User: The target is a TNase-like domain-containing protein from Chloroflexota.

Target sequence: MSLFIISALLVSCNDSDLVDLNLKESLDFNQIYFVERVIDGDTIELKNGDIVRYLDIDTPETVHPSKPIECFGYQASEKNKTLVEGEQVGLQVHHTTPRDKYGRVLAYVYVYRSLGDSVLVNAELVQGGFARFNDYGNPGVLSGELEELEQKAQIESVGLWGKCN

Starting binder: SVRPDPREFIDWLIGEFRGQVNQYRGLVARGDATDLDRSEHADLRALLERVLADPALPPDQRAQLQEIRRQMP

This is the structural model for those sequences.
Amino acid sequence: MSLFIISALLVSCNDSDLVDLNLKESLDFNQIYFVERVIDGDTIELKNGDIVRYLDIDTPETVHPSKPIECFGYQASEKNKTLVEGEQVGLQVHHTTPRDKYGRVLAYVYVYRSLGDSVLVNAELVQGGFARFNDYGNPGVLSGELEELEQKAQIESVGLWGKCN
Amino acid sequence: SVRPDPREFIDWLIGEFRGQVNQYRGLVARGDATDLDRSEHADLRALLERVLADPALPPDQRAQLQEIRRQMP
């Protein structure tokens, strides 16, 4: 089976420094999957039983058995449900670390809504102030863009940036 | 941009539809399809029909999806 690995990020800089090296590999989706349920603002379960942990982001905790619910955690979980519950998703797994040490798939998650309104869920959550950028020292190919979206959300005081001190 | 380009996103969906339909056809032909395989194929068909129902879908991408739909068991 031809497993294809990604890499390049088309918008990291301008075209000149990007040459043709690794150019289109940044869109290396593995398959279309059905979301069985939302576990938390950054975590879902697929119909096939896999758990997906959203790459490069971190939502406030809601389901940890020994920690209190963090500010905006319920809102992040509900936003994630609105985006993906009952939908099929495309996954773009991390280019070198497709699964973490718990076996969760590490991925960017894409949802088809309509033409021109397809959604990168990781970005929607950060842009809306439902998630923080956090690559955990293992950045995916869109980490720079997600960090920029976080900075904009902070400046505009959206979501958790306006509601949580 | 972190929002996918619509044309590229649909091209990706088309590729995935082809791959998953081919895989499922093989499972059916061998008698190996499970209930999960059938359920996932039904979900795939539902998504394909939603994309085909989009009036903004370009004719060339529409034709490719219609071809794939004809290949679904």
């Amino acid at each position: 089976m031809s497993l294809f690995i990604i890499s390049a990020l088309l918008v990291s800089c301008n075209d000149s420094d990007l040459v043709d090296l690794n150019l289109k590999e940044s869109l290396d989706f593995n398959q279309i999957y059905f979301v069985e349920r939302v576990i938390d603002g950054d975590t879902i379960e697929l119909k096939n039983g896999d758990i997906v942990r959203y790459l490069d982001i971190d939502t406030p905790e809601t389901v940890h058995p020994s920690k209190p619910i963090e500010c905006f955690g319920y809102q992040a979980s509900e936003k994630n449900k609105t985006l993906v519950e009952g939908e099929q998703v495309g996954l773009q797994v991390h280019h070198t670390t497709p699964r973490d040490k718990y076996g969760r798939v590490l991925a960017y998650v894409y949802v088809y809504r309509s033409l021109g309104d397809s959604v990168l869920v990781n970005a929607e959550l950060v842009q809306g102030g439902f998630a923080r950028f956090n690559d955990y020292g293992n950045p995916g190919v869109l980490s720079g863009e997600l960090e920029e979206l976080e900075q904009k959300a902070q400046i505009e005081s959206v979501g958790l940036w306006g509601k949580c001190n | 941009s972190v929002r996918p380009d619509p044309r590229e996103f649909i091209d990706w969906l088309i590729g995935e539809f082809r791959g998953q339909v081919n895989q499922y056809r093989g499972l059916v032909a061998r008698g190996d399809a499970t209930d999960l395989d059938r359920s996932e194929h039904a979900d795939l068909r539902a998504l394909l029909e939603r994309v085909l129902a989009d009036p903004a879908l370009p004719p060339d991408q529409r034709a490719q999806l219609q071809e794939i739909r004809r290949q679904m068991p």

Expert: Every structure and outcome here is a computational prediction, with nothing measured in an experiment.

User: What comes of changing the binder's proline 4 to glutamate, glutamine 23 to arginine and aspartate 43 to tyrosine?

Expert: The combination is predicted to be very harmful. In the starting binder, Pro4 rests on target Tyr110 and Ser118, while Gln23 only grazes target Gln31. Binder Asp43 touches the target's Phe34, forms a salt bridge with its Lys47 and hydrogen-bonds through the backbone to its Gln88. Tyrosine cannot keep that charge pairing, but the variant has no reliable placement, and no single replacement can be blamed.

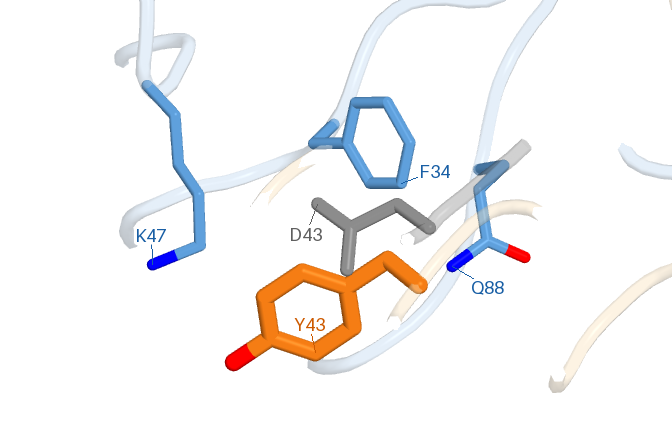
Aspartate 43 to tyrosine, with the old side chain gray, the new one orange, and target Phe34, Lys47 and Gln88 blue. The close-ups each come from a single predicted structure, whose polar contacts are dashed; the text follows the consensus of the predictions, so the two can differ.

User: What about serine 1 to aspartate with proline 4 to alanine?

Expert: This pair is predicted to be harmful relative to the start. Binder Ser1 has no stable partner, and alanine offers less surface than proline to target Tyr110 and Ser118. The new arrangement is uncertain, so the cause stays open.

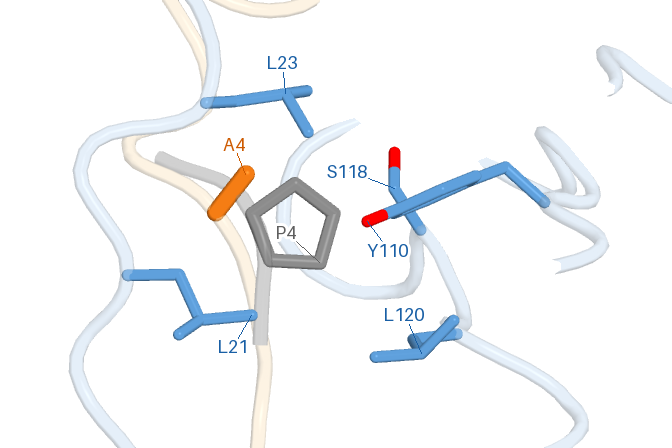
Proline 4 to alanine, with target Tyr110, Ser118 and Leu120.

User: And proline 6 to leucine, phenylalanine 9 to tyrosine and leucine 36 to phenylalanine?

Expert: Together they are predicted to be very harmful. All three original residues touch the target: Pro6 at Leu115 and Gly116, Phe9 at Tyr110, Tyr112 and Ser118, and Leu36 at Lys47. Larger side chains may crowd these sites, though there is no dependable model of the new contacts.

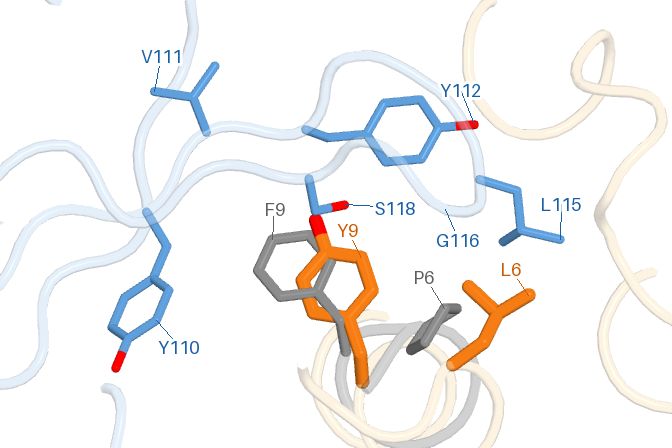
Phenylalanine 9 to tyrosine and proline 6 to leucine, overlaid on the earlier pose, with target Tyr110, Tyr112, Leu115, Gly116 and Ser118.

User: How does glutamate 16 to tyrosine fare?

Expert: It is predicted to be harmful. Binder Glu16 lies against target Ile32. Tyrosine keeps that contact, hydrogen-bonds to the same residue's backbone and reaches target Gln31. However, binder Gln20 loses its own hold on Gln31 and that backbone, and binder Leu13 leaves target Tyr112. The ring seems to gain contacts at its neighbors' expense.

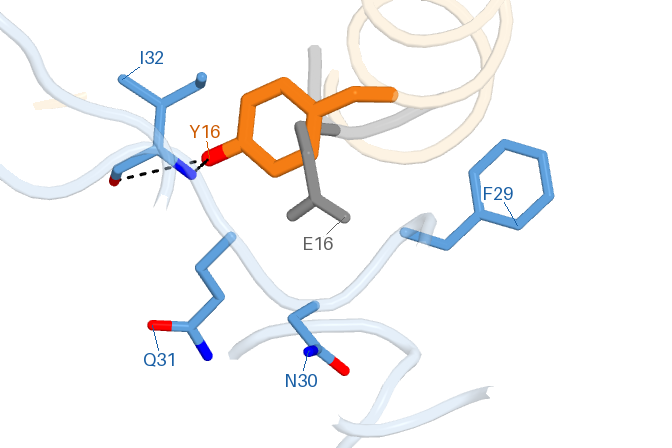
Glutamate 16 to tyrosine, with target Phe29, Asn30, Gln31 and Ile32.

User: What does leucine 44 to phenylalanine do?

Expert: This replacement is predicted to be very harmful. Binder Leu44, in the second helix, sits against target Ile32. With phenylalanine the binder cannot be placed reliably, perhaps because the space is too tight for an aromatic ring.

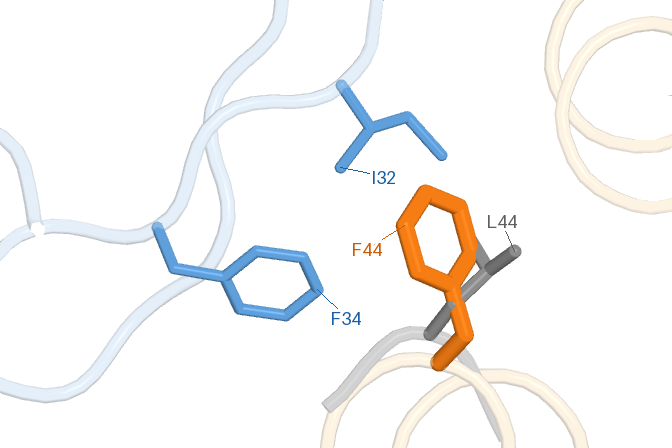
Leucine 44 to phenylalanine, with target Ile32 and Phe34.

User: How about glutamate 16 to aspartate plus aspartate 43 to serine?

Expert: That design is predicted to be harmful. Both side chains shorten, so position 16 may fall short of target Ile32, and serine lacks the charge to pair with target Lys47. These are inferences, since the modelled complex is unreliable.

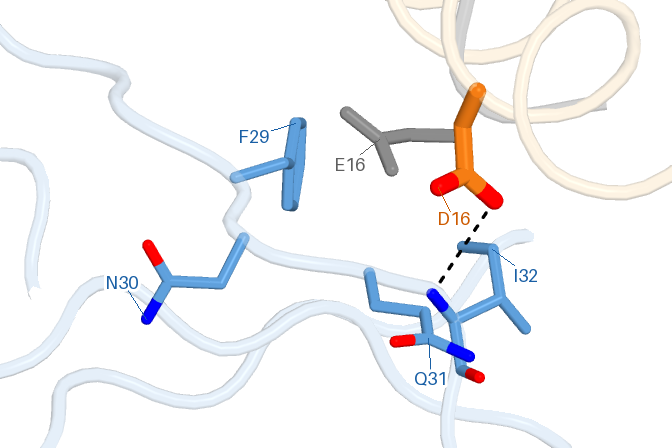
Glutamate 16 to aspartate, with target Phe29, Asn30, Gln31 and Ile32.

User: And glutamate 40 to methionine?

Expert: It is predicted to be very helpful, and this design becomes the current lead. Binder Glu40, in the second helix, only brushes target Lys47 and Asn48, whereas methionine settles against both. Its flexible, nonpolar chain probably suits the hydrocarbon stem of the lysine, whose charge already has a partner in binder Asp43. Elsewhere, binder Trp12 gains target Gln31 and Leu91.

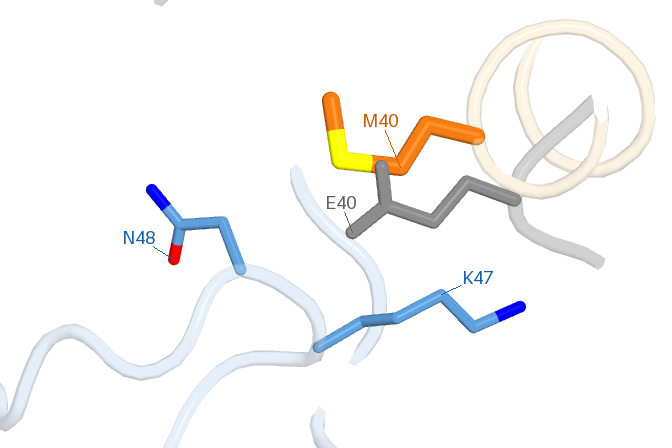
Glutamate 40 to methionine, with target Lys47 and Asn48.

User: On that lead, what about phenylalanine 9 to tryptophan with aspartate 54 to threonine?

Expert: The two are predicted to be very harmful. Binder Phe9 nestles among target Tyr110, Tyr112 and Ser118, and the binder's loop residue Asp54 hydrogen-bonds to target Tyr112 and the Leu115 backbone. Either replacement could upset this patch, and no trustworthy structure shows which.

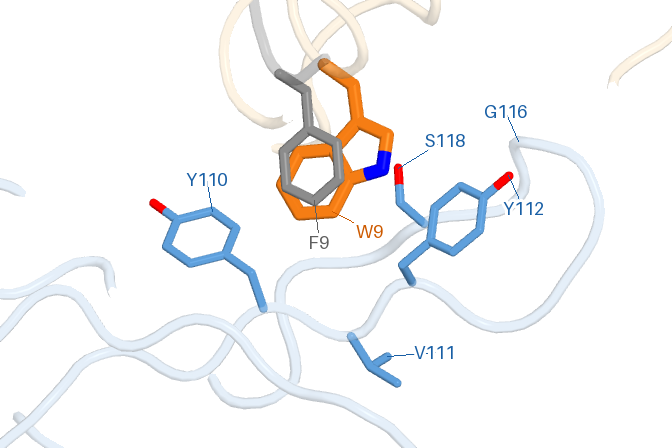
Phenylalanine 9 to tryptophan, with target Tyr110, Tyr112 and Ser118.

User: What happens with phenylalanine 9 to leucine alone?

Expert: On its own it is predicted to be very harmful, leaving the binder's placement uncertain. Leucine is still hydrophobic, so target Tyr110 and Tyr112 probably favor the reach and flat face of a phenyl ring.

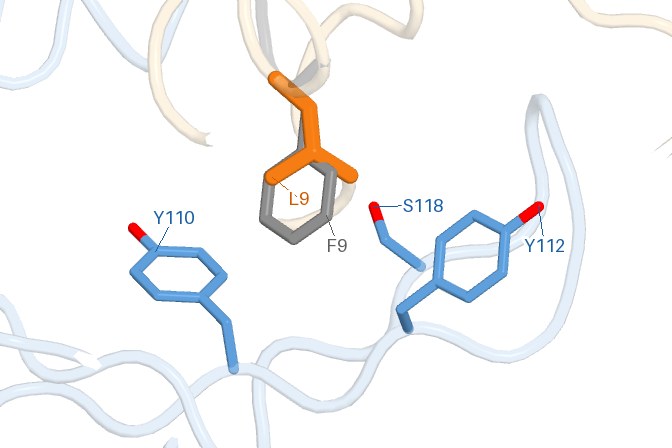
Phenylalanine 9 to leucine, overlaid on the earlier pose, with target Tyr110, Tyr112 and Ser118.

User: And leucine 13 to glutamate?

Expert: This is predicted to be very harmful. In the current lead, Leu13 of the first helix meets target Ile32. The variant yields no convincing complex, plausibly because burying a charge against a nonpolar side chain is costly.

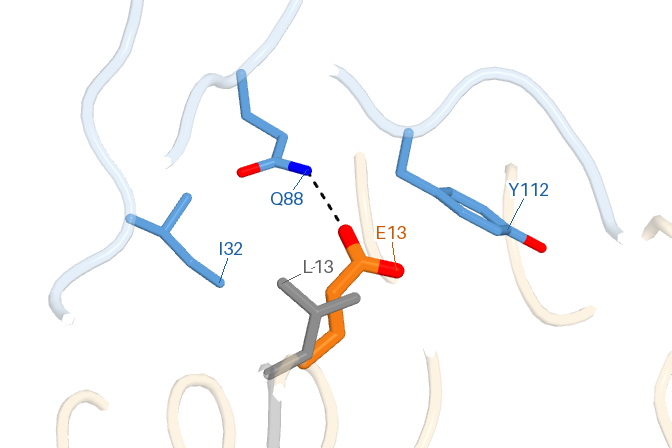
Leucine 13 to glutamate, with target Ile32, Gln88 and Tyr112.

User: What follows from glutamate 16 to leucine with valine 51 to isoleucine?

Expert: The pair is predicted to be helpful, and both join Met40 in the current lead. Binder Leu16 gives up glutamate's hydrogen bonds to target Gln31 and lies against target Asn30 and Ile32. Binder Ile51 touches target Tyr112, as valine does, but is slightly larger. Better nonpolar packing is a likely reason, though the credit cannot be divided.

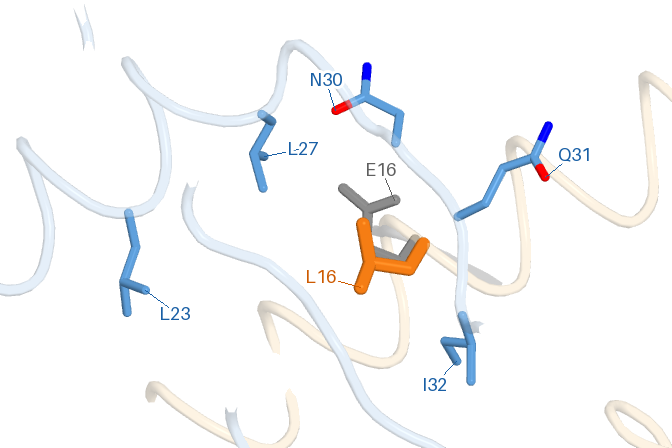
Glutamate 16 to leucine, with target Asn30, Gln31 and Ile32.

User: How do tryptophan 12 to phenylalanine and proline 58 to aspartate fare?

Expert: They are predicted to be very harmful. Binder Trp12 covers target Gly90, Leu91 and Tyr110, while the smaller phenylalanine holds no lasting contact. Position 58 loses only a glancing touch with target Leu115. That points toward the missing indole ring, without isolating it.

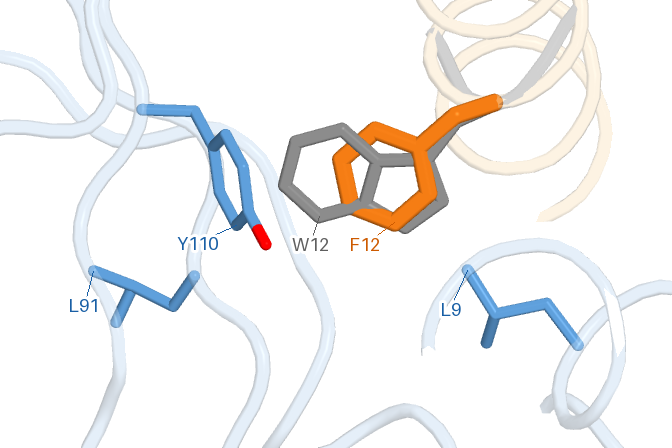
Tryptophan 12 to phenylalanine, with the old binder overlaid on the new pose, and target Leu9, Leu91 and Tyr110.

User: What about glutamine 20 to alanine?

Expert: Alanine here is predicted to be harmful. Binder Gln20 leans on target Gln31 and hydrogen-bonds to the backbone of target Ile32, and alanine does neither. The long amide side chain probably helps by satisfying an exposed backbone group.

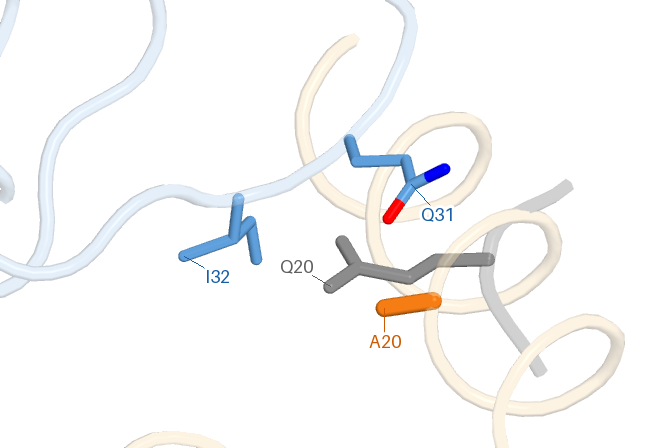
Glutamine 20 to alanine, with target Gln31 and Ile32.

User: And proline 4 to alanine with leucine 44 to proline?

Expert: This design is predicted to be harmless, about level with the current lead, which stays unchanged. Binder Ala4 loses target Tyr110 and just skims Ser118, while binder Pro44 retains target Ile32. The binder shifts, and its Arg3 loses a salt bridge to target Asp117. Proline usually strains a helix, and the contacts do not explain this tolerance.

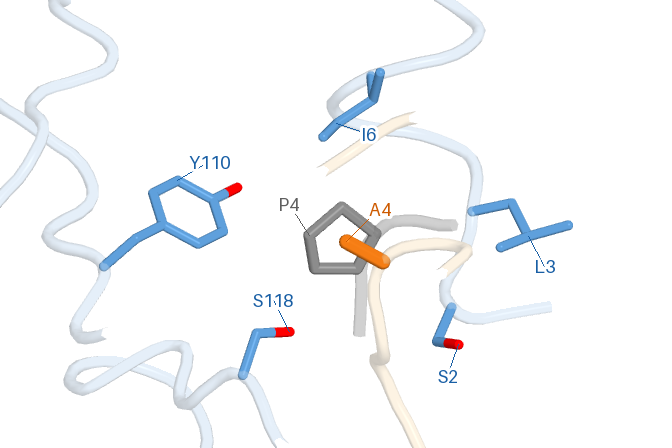
Proline 4 to alanine, with target residues including Tyr110 and Ser118.

User: What comes of glycine 15 to arginine, glycine 19 to valine and glycine 26 to alanine?

Expert: The trio is predicted to be helpful and is carried into the current lead. None of these first-helix positions holds a stable target contact before or after. Replacing flexible glycines may steady the helix and the side chains it presents. Binder Trp12, Leu16 and Gln20 gain target Gln92, Gln31 and Ile32 respectively, although binder Leu13 loses target Tyr112.

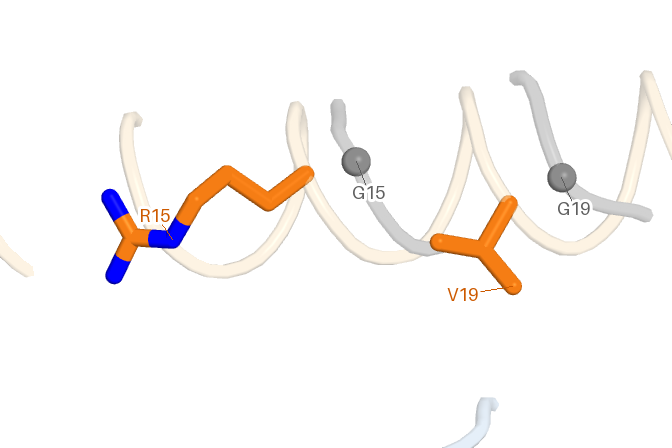
Glycine 15 to arginine and glycine 19 to valine, with no target residue near enough to draw.

User: How about phenylalanine 9 to tyrosine with leucine 57 to valine?

Expert: These replacements are predicted to be very harmful. Binder Tyr9 keeps target Tyr110, Tyr112 and Ser118 and adds a hydrogen bond to the Tyr112 backbone, while position 57 stays at the fringe of the interface. The contacts do not explain the decline. Burying the hydroxyl may be costly, or valine may disturb the binder's loop.

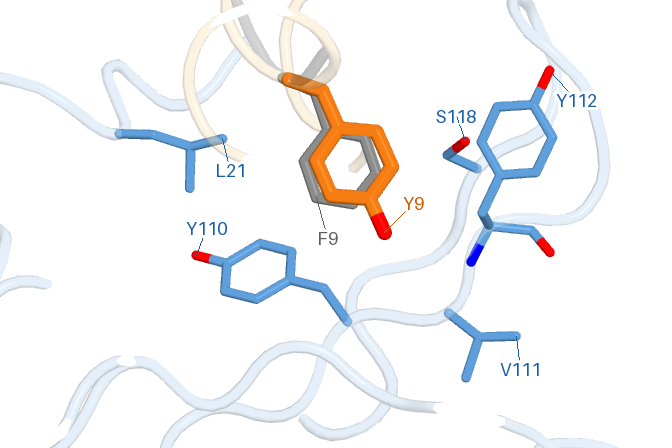
Phenylalanine 9 to tyrosine, with the old binder overlaid on the new pose, and target Tyr110, Tyr112 and Ser118.

User: And phenylalanine 9 to threonine?

Expert: Threonine is predicted to be very harmful. It keeps target Ser118 but loses both Tyr110 and Tyr112. The binder shifts, and its Trp12 parts from target Leu91 and Gln92, suggesting that the phenyl ring also helps position its neighbors.

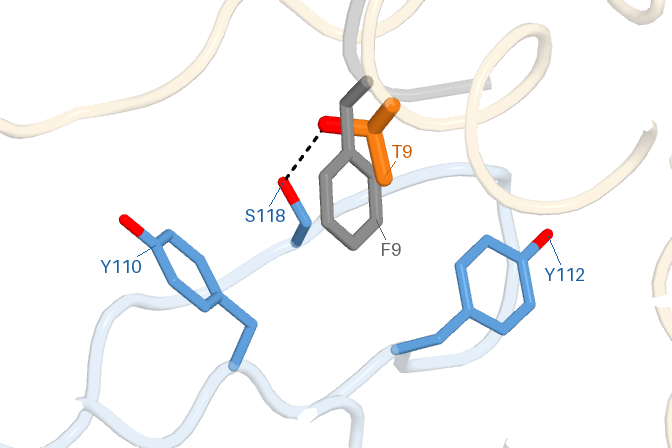
Phenylalanine 9 to threonine, with target Tyr110, Tyr112 and Ser118.

User: Which design is best overall?

Expert: It is the current lead, with Arg15, Leu16, Val19, Ala26, Met40 and Ile51. It is predicted to be far better than the start, and its interface is modelled with confidence.

Final binder: SVRPDPREFIDWLIRLFRVQVNQYRALVARGDATDLDRSMHADLRALLERILADPALPPDQRAQLQEIRRQMP

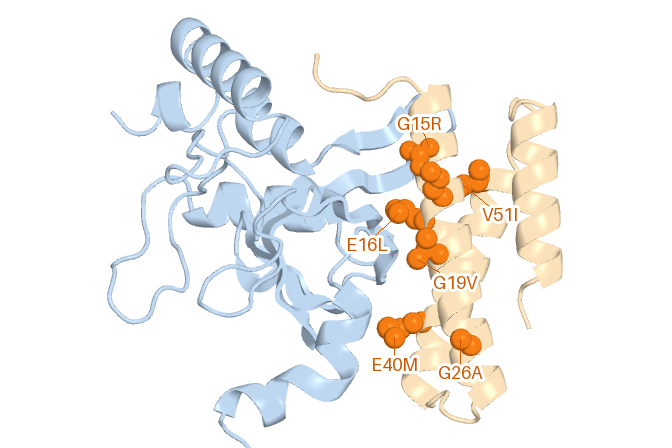
The whole final complex, with the target pale blue, the binder pale orange and the side chains that differ from the start as orange spheres.

User: What does this target want from a binder?

Expert: On the binder's first helix, the predictions favor phenylalanine at 9 against target Tyr110 and Tyr112, and probably tryptophan at 12 over target Gly90 and Leu91. Target Ile32 gathers the binder's nonpolar Leu13, Leu16, Phe17, Leu44 and Leu47, while binder Gln20 hydrogen-bonds to its backbone.

On the second helix, they favor methionine at 40 against target Lys47 and Asn48. Keeping binder Asp43 for its salt bridge, using leucine at 16 and isoleucine at 51, and replacing the first helix's glycines also look favorable, though only from combined replacements.

They argue against leucine or threonine at 9, and less directly against tyrosine or tryptophan there. They also disfavor glutamate at 13, tyrosine at 16, alanine at 20 and phenylalanine at 44.